Side-chain swaps in a minibinder against a Streptomyces STAS domain

The site on this STAS domain-containing protein, from an unclassified Streptomyces, poses a mixed chemical problem. A helix with greasy side chains lies beside a strand whose backbone offers hydrogen bonds, and charged residues border both. An 89-residue minibinder has to cover the nonpolar surface without stranding the polar groups. Every structure and outcome here is a computer model's reading of the interface, not a laboratory measurement.

Target sequence: MATSGFLRQALEIGADGSTGRLVLDFSGVIFMDSSGISVLAAARRDAASAGGWIRMASLRAPARRVVEIVGLDTVIPCYPTLSRALLS

Starting binder: MIYLLNNGGILYRIEELPKDPEGKRPLRIVAHGSAETHMLQLTIIVQYPEEVFEEALREIRRLGRPVSEAEAEAILEERRRRIEELLAQ

Computed backbone of the complex, before any changes:
Amino acid sequence: MATSGFLRQALEIGADGSTGRLVLDFSGVIFMDSSGISVLAAARRDAASAGGWIRMASLRAPARRVVEIVGLDTVIPCYPTLSRALLS
Amino acid sequence: MIYLLNNGGILYRIEELPKDPEGKRPLRIVAHGSAETHMLQLTIIVQYPEEVFEEALREIRRLGRPVSEAEAEAILEERRRRIEELLAQ
Repeated sequence: MATSGFLRQALEIGADGSTGRLVLDFSGVIFMDSSGISVLAAARRDAASAGGWIRMASLRAPARRVVEIVGLDTVIPCYPTLSRALLS
Repeated sequence: MIYLLNNGGILYRIEELPKDPEGKRPLRIVAHGSAETHMLQLTIIVQYPEEVFEEALREIRRLGRPVSEAEAEAILEERRRRIEELLAQ
């Protein structure tokens, strides 16, 4: 689906292993499906392999519901705002 | 400010932010969706240790071709107009 392709390409920036620490602001992501969830799970594993972490912020209700149903929020911390994700 | 357009049509707007309290150099990267995903935007804050920052930036620049600020704004304006047309149907 187009959303997972967008996420995969956008997250290539964090894939080089040298960064390790990413905060993703989802305020501009209006929906998400299971393919998008798979992309995020892979990104979390890649960040962990680099010794870093990934955080999600500002999930909208449709995407947040999917994230919560599949339990991704139990392995990727989710914050209501970008500011809160950055301060943690 | 760096603007990159990748082969898939994603426009990246990249700016360096002030160093964080640990001395790392953050980038704010806004990925704007292509013509097919034009309603999607993801903001990524990534933090680099000083010693790897320049190498990391070189790798990021390889993700797409550089475009001017004027070209980037024109692309985004056309995509916004497209959204408005679709919503008006």

Each design makes one or more swaps in the working design, the best binder so far, and is compared with it.

1. E22P replaces a binder loop glutamate that forms a salt bridge with target Arg21. The swap is predicted to leave the association essentially unaltered, and the starting binder remains the working design. Proline makes no lasting contact with the target, so the bridge seems to contribute little.

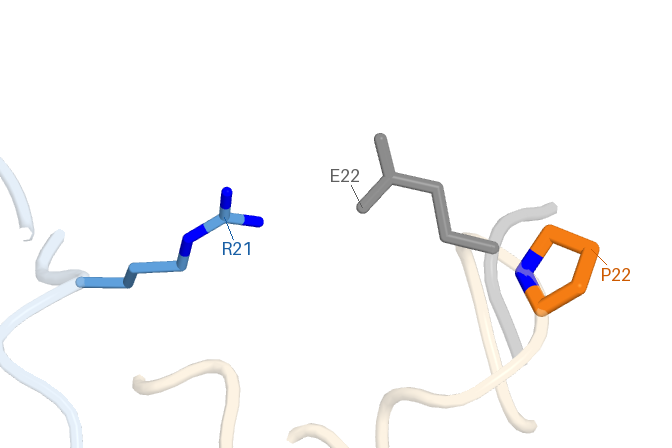
E22P beside target Arg21, with the old side chain gray, the new one orange and target residues blue. Each close-up shows one of several predicted models, with close polar atoms joined by dashes; a bond that most other predictions lack is treated as absent in the text.

2. L42Q, Y48V and L63W change binder residues that rest, respectively, on target Phe6 and Phe26, on Thr19, and on Glu12 and Ile13. The predicted effect on binding is strongly negative. The binder shifts, with Gln42 meeting target Phe6 and Val29 and Trp63 spreading along the target helix. A polar amide among aromatic rings may be costly, but so may the bulky tryptophan.

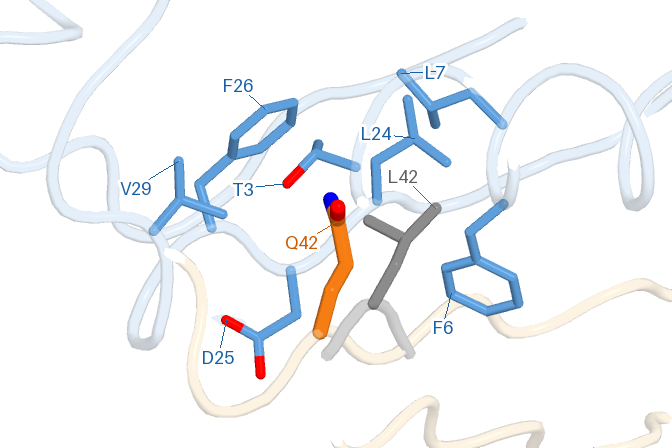
L42Q with target Phe6, Leu7, Phe26 and Val29.

3. H32I, L40H and L42N alter binder His32, which grazes target Phe6, Leu40, which lies against Thr3 and Phe6, and Leu42 again. Adding them should make binding much weaker. The model cannot place this binder reliably, plausibly because two nonpolar contacts turn polar at once.

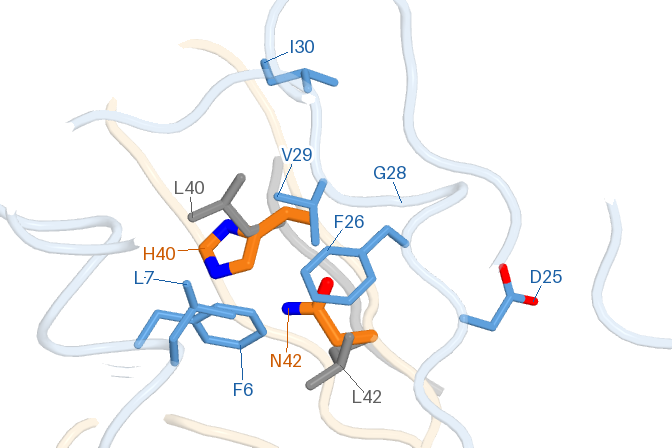
L42N and L40H, laid onto the working design's pose, with target Phe6, Phe26 and Val29.

4. H38R and Q47R replace binder His38, which has no regular target contact, and Gln47, whose backbone pairs with target Arg21. The pair is predicted to weaken the interaction greatly. Arg38 reaches target Phe31, but Arg47 brings positive charge near Arg21, and binder Tyr12 loses its hold on target Gln9 and Ala10. Repulsion may contribute, though neither swap is tested alone.

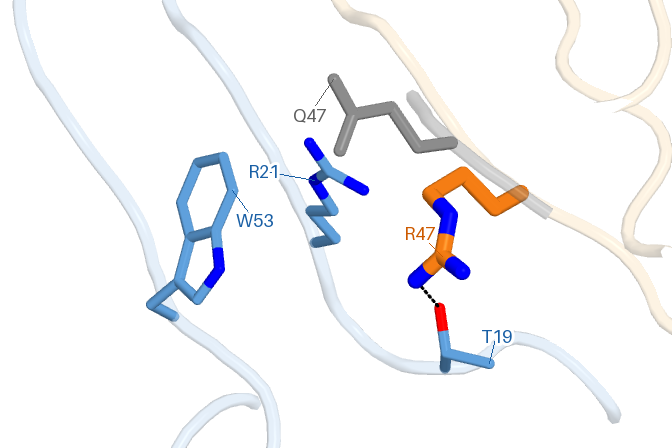
Q47R with target Thr19, Arg21 and Trp53.

5. T37S, Q47R and Y48K change binder Thr37, which brushes target Ala2 and Phe6, along with Gln47 and Tyr48, the neighbors of target Arg21 and Thr19. This variant is thought to be far less able to bind. No dependable pose emerges, so crowding of positive charges near Arg21 is only a guess at the cause.

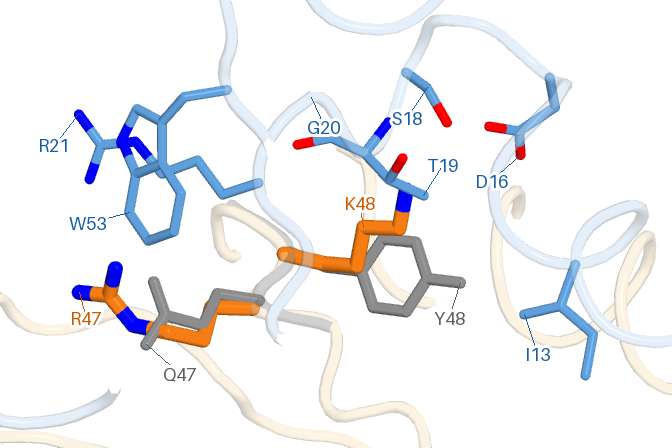
Q47R and Y48K, laid onto the working design's pose, with target Thr19 and Arg21.

6. G33I and T37W enlarge two binder loop residues that lightly touch target Phe6. Relative to the working design, they sharply weaken the predicted association. The binder's placement becomes uncertain. There may be no room for such bulk, or the loop may need glycine's flexibility.

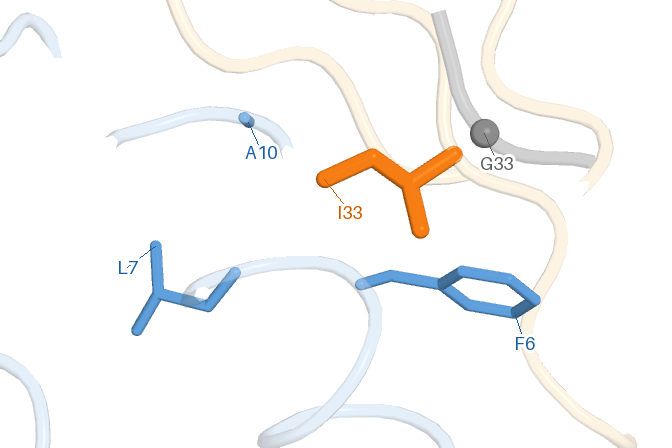
G33I with target Phe6, Leu7 and Ala10.

7. H32L, T37S and Q47D revisit two marginal binder contacts with target Phe6 and the backbone partner of target Arg21. The computed effect on binding is negative. Leu32 and Ser37 stay marginal, while Asp47 forms a salt bridge with Arg21 and a backbone hydrogen bond to target Thr19. The original backbone pairing disappears, and the charge match may not repay that loss.

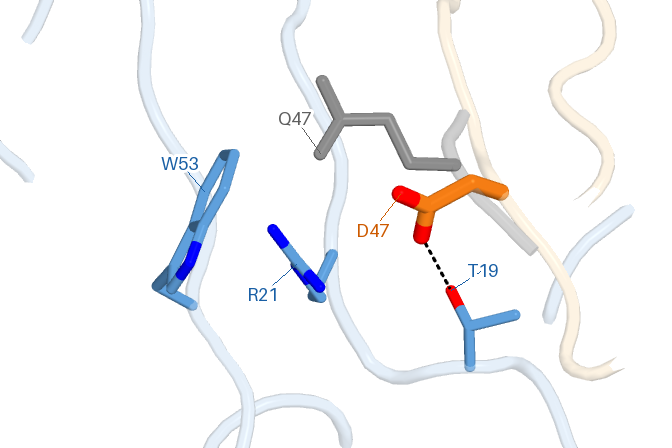
Q47D with target Thr19, Arg21 and Trp53.

8. L40Q, Q41E and Q47R replace binder Leu40, lying against target Thr3 and Phe6, and Gln41 and Gln47, backbone partners of target Gly28 and Arg21. Adding them should make binding tighter, and this becomes the working design. Gln40 rests on target Phe6 and Val29 and hydrogen-bonds to the backbone of Ile30 and Phe31. Glu41 keeps its pairing, and Arg47 bonds to target Thr19. The amide's grip on the target loop is a likely benefit, though the swaps are not separated. Arg47 can evidently be tolerated in some settings.

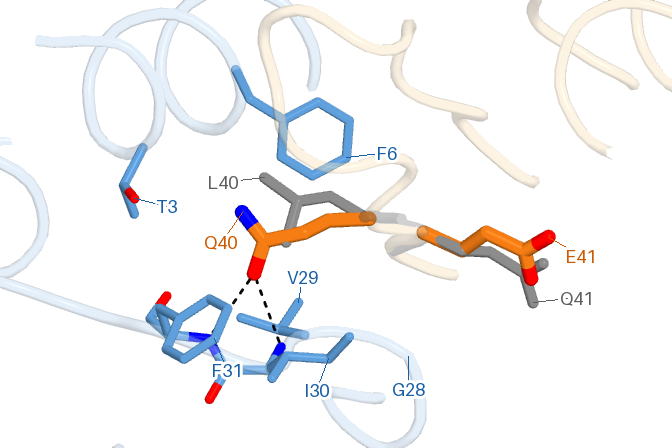
L40Q and Q41E with target Phe6, Gly28, Val29, Ile30 and Phe31.

9. T43N and A56N change binder Thr43, which pairs with and leans on target Asp25, and Ala56, which skims target Asp16. They are expected to weaken the interaction severely. Asn43 actually adds a hydrogen bond to Asp25, and Asn56 makes only glancing contacts. The contacts do not explain so large a drop, although asparagine generally suits a strand less well than threonine.

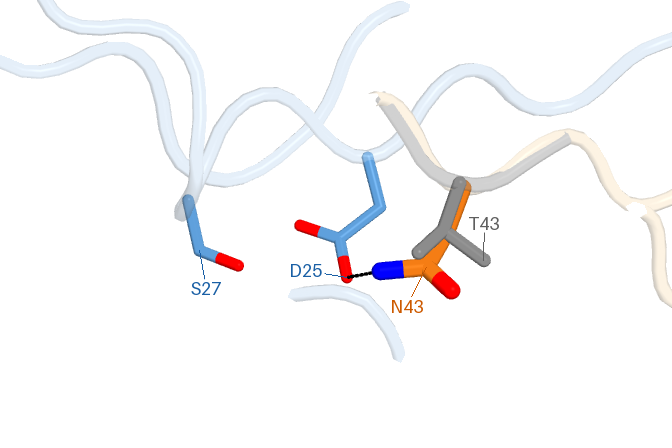
T43N with target Asp25 and Ser27.

10. L42R replaces the binder leucine now nestled among target Phe6, Leu24, Phe26 and Val29. The variant is thought to be much less able to bind. The model finds no trustworthy pose, and here a single swap is responsible. Burying a long, charged side chain in this greasy pocket probably costs too much.

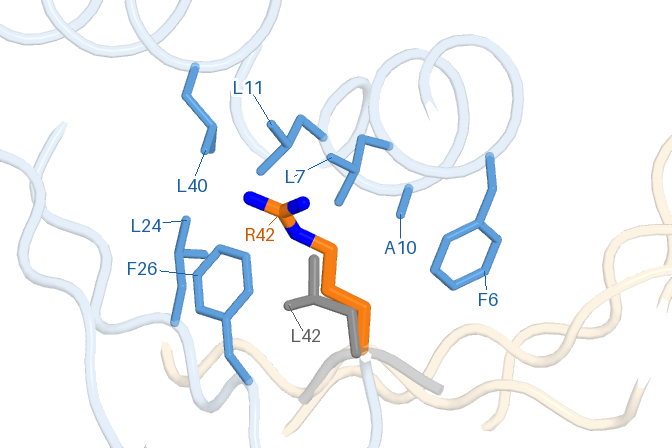
L42R, laid onto the working design's pose, with target Phe6, Leu24 and Phe26.

11. Y12F and Q40V remove polar groups from binder Tyr12, bonded to the backbone of target Gln9, and Gln40, bonded to that of Ile30 and Phe31. Relative to the working design, they weaken the predicted association. Phe12 still covers target Ala10 and Ile13, and Val40 touches Ile30, but the hydrogen bonds are gone. Either loss could account for the decline.

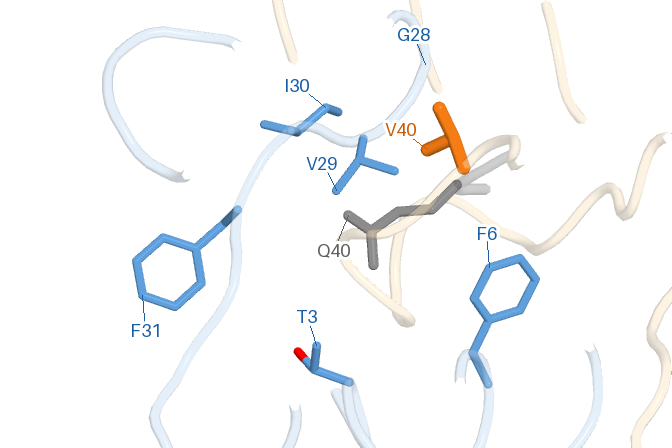
Q40V with target Phe6, Val29, Ile30 and Phe31.

12. N6D puts a charge on a binder asparagine that hydrogen-bonds to target Gln9. Its modelled effect on binding is negative. Asp6 scarcely reaches Gln9, suggesting that the neutral amide, which can donate as well as accept a hydrogen bond, is the better partner.

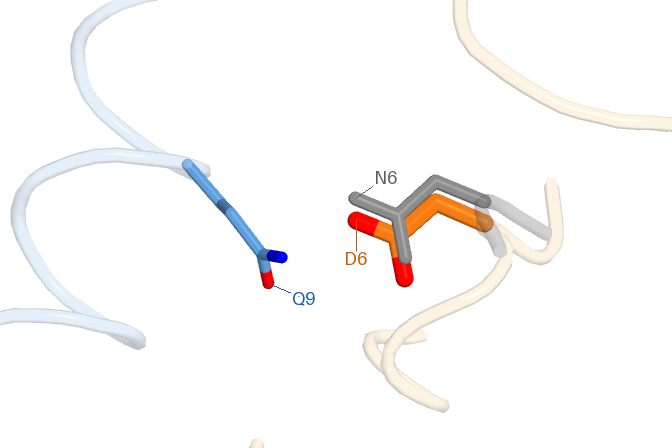
N6D beside target Gln9.

13. V46I and A56R enlarge binder Val46, which sits on target Leu22, and Ala56, at the edge of target Asp16. Adding them should tighten binding, and both enter the working design. Ile46 stays on Leu22, while Arg56 hydrogen-bonds to the Asp16 backbone and to target Ser18. Fuller packing, the arginine's longer reach, or both may be responsible.

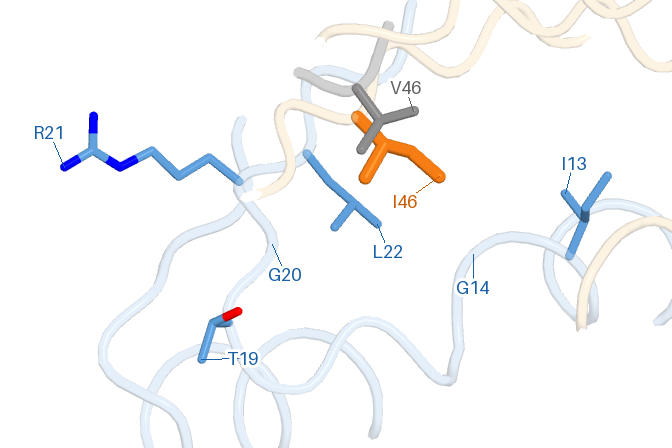
V46I with target Ile13, Thr19 and Leu22.

14. H32I, I45V and I60L alter binder residues that graze target Phe6, lie on Leu86 and lie on Ile13, respectively. Together they are predicted to weaken the interaction. Those contacts persist, as does the backbone pairing of position 45 with target Val23, but binder Thr37 leaves Phe6. A looser fit is possible, though no cause stands out.

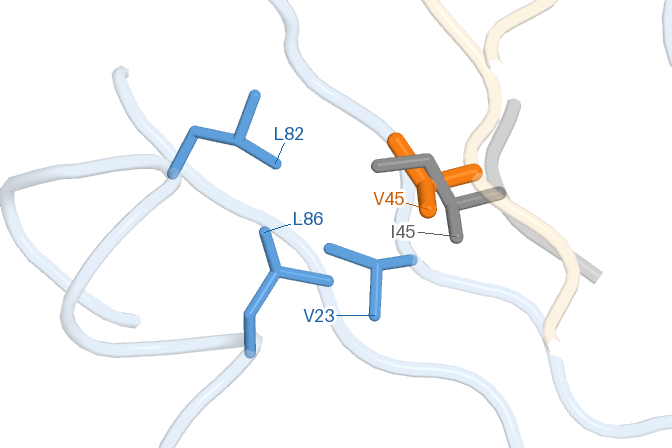
I45V with target Val23, Leu82 and Leu86.

15. P49L and L63V replace binder Pro49, resting on target Thr19, and Leu63, resting on target Ile13. The resulting binder is thought to be less able to bind. Leu49 makes no consistent contact, while the shorter Val63 still meets Ile13. Proline may help shape its loop, and valine is usually less comfortable in a helix.

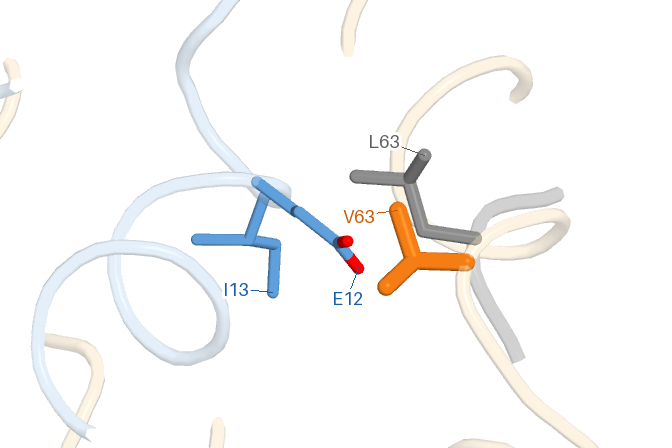
L63V with target Glu12 and Ile13.

16. G8Q, A31T and L42M change binder Gly8, just touching target Gln9, Ala31, against target Ala10, and the pocket residue Leu42. Relative to the working design, the computed association is far weaker. Gln8 bonds to Gln9, Thr31 adds target Phe6, and Met42 still occupies the pocket. However, binder Ile10 loses Phe6 and Gln9, and binder Tyr12 loses its bond to Gln9, so the new side chains may disturb the fit against the helix.

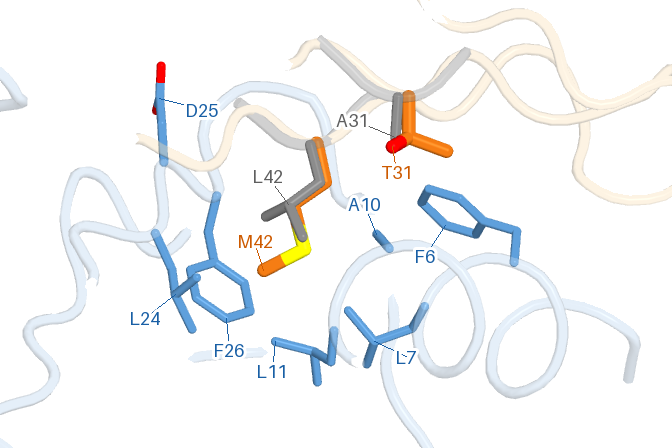
L42M and A31T with target Phe6, Leu7, Ala10, Leu24 and Phe26.

17. G8I alone replaces the binder loop glycine at the fringe of target Gln9. The expected effect on binding is negative. Ile8 settles against Gln9, but binder Thr37 loses target Phe6. The loop may prefer glycine's backbone freedom, which would also fit design 16.

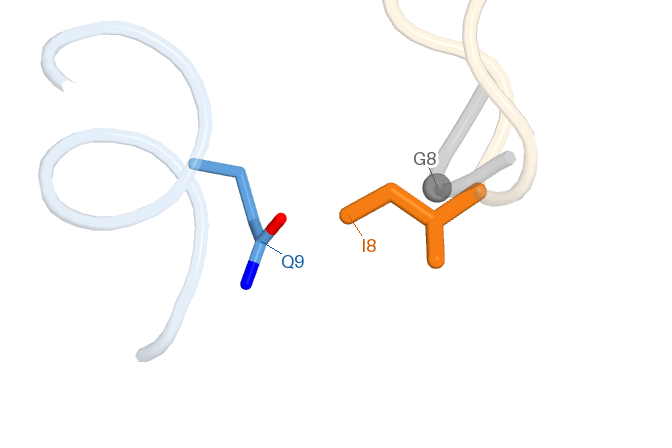
G8I beside target Gln9.

18. R47L replaces the binder arginine that now pairs with the backbone of target Arg21 while holding a like charge close to it. The swap should make binding tighter, and it joins the working design. Leu47 keeps the pairing and lies against Arg21, as binder Lys24 now does too. Leucine probably relieves repulsion while covering the hydrocarbon stem of the target's arginine.

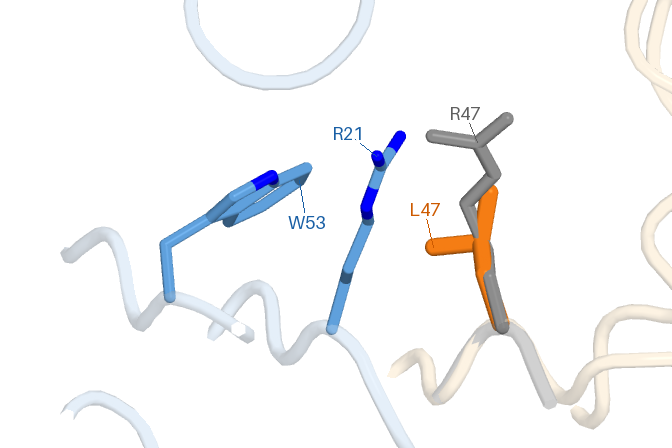
R47L with target Arg21 and Trp53.

19. Q40I and P49E replace binder Gln40, bonded to the backbone of target Ile30 and Phe31, and Pro49, on target Thr19. They are predicted to weaken the interaction greatly. Ile40 contacts target Thr3, Phe6 and Val29 but cannot make the amide's hydrogen bonds. Glu49 forms a salt bridge with target Arg21, while binder Glu22 loses its own. As in designs 11 and 15, giving up Gln40 or Pro49 may be the cost.

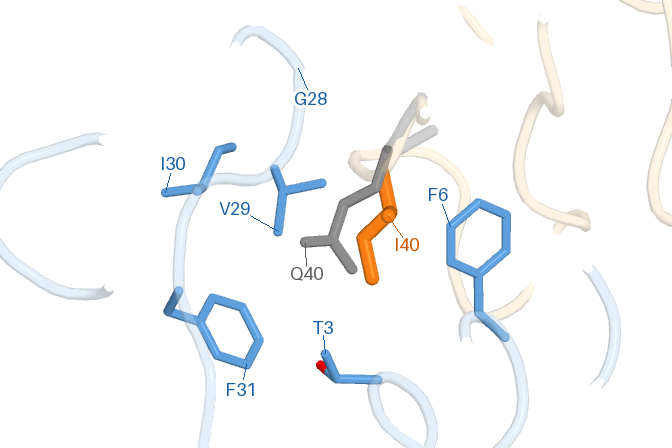
Q40I with target Thr3, Phe6, Val29, Ile30 and Phe31.

The best binder overall is design 18, which carries L40Q, Q41E, V46I, Q47L and A56R. Its interface is modelled with confidence, and its predicted binding is far better than that of the starting binder.

Final binder: MIYLLNNGGILYRIEELPKDPEGKRPLRIVAHGSAETHMQELTIIILYPEEVFEERLREIRRLGRPVSEAEAEAILEERRRRIEELLAQ

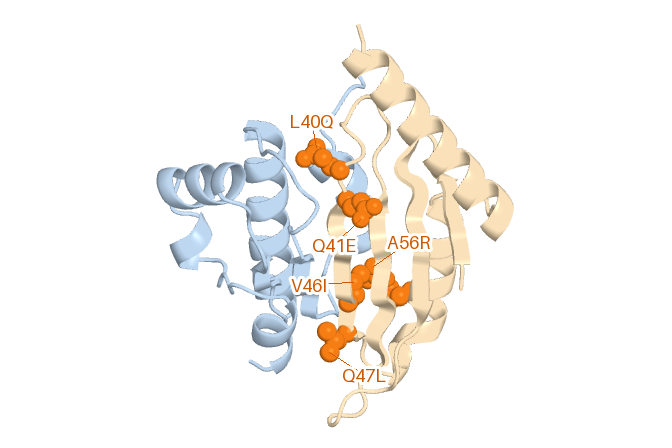
The final complex, with the target pale blue, the binder pale orange and side chains that differ from the start as orange spheres.

The predictions favor a binder strand that pairs its backbone, at positions 41, 43, 45 and 47, with target Gly28, Asp25, Val23 and Arg21. Along it they favor nonpolar side chains: Leu42 in the pocket around target Phe6, Leu24 and Phe26, Ile44 and Ile46 on target Leu24 and Leu22, Ile45 on target Leu82 and Leu86, and Leu47 against Arg21. Binder Ile10, Tyr12, Ile29, Ala31, Ile60 and Leu63 cover the target helix from Phe6 to Ile13.

Polar groups look most useful where they reach the target's backbone or loops, as with binder Tyr12, Gln40 and Arg56, the last now forming a salt bridge with target Asp16. Much of this evidence comes from grouped swaps. The predictions disfavor charged or polar residues at binder position 42, purely nonpolar ones at 40, arginine in place of leucine at 47, and bulk at the loop glycines. They also give little reason to chase salt bridges with target Arg21, since neither design that adds one through a swapped residue improves predicted binding.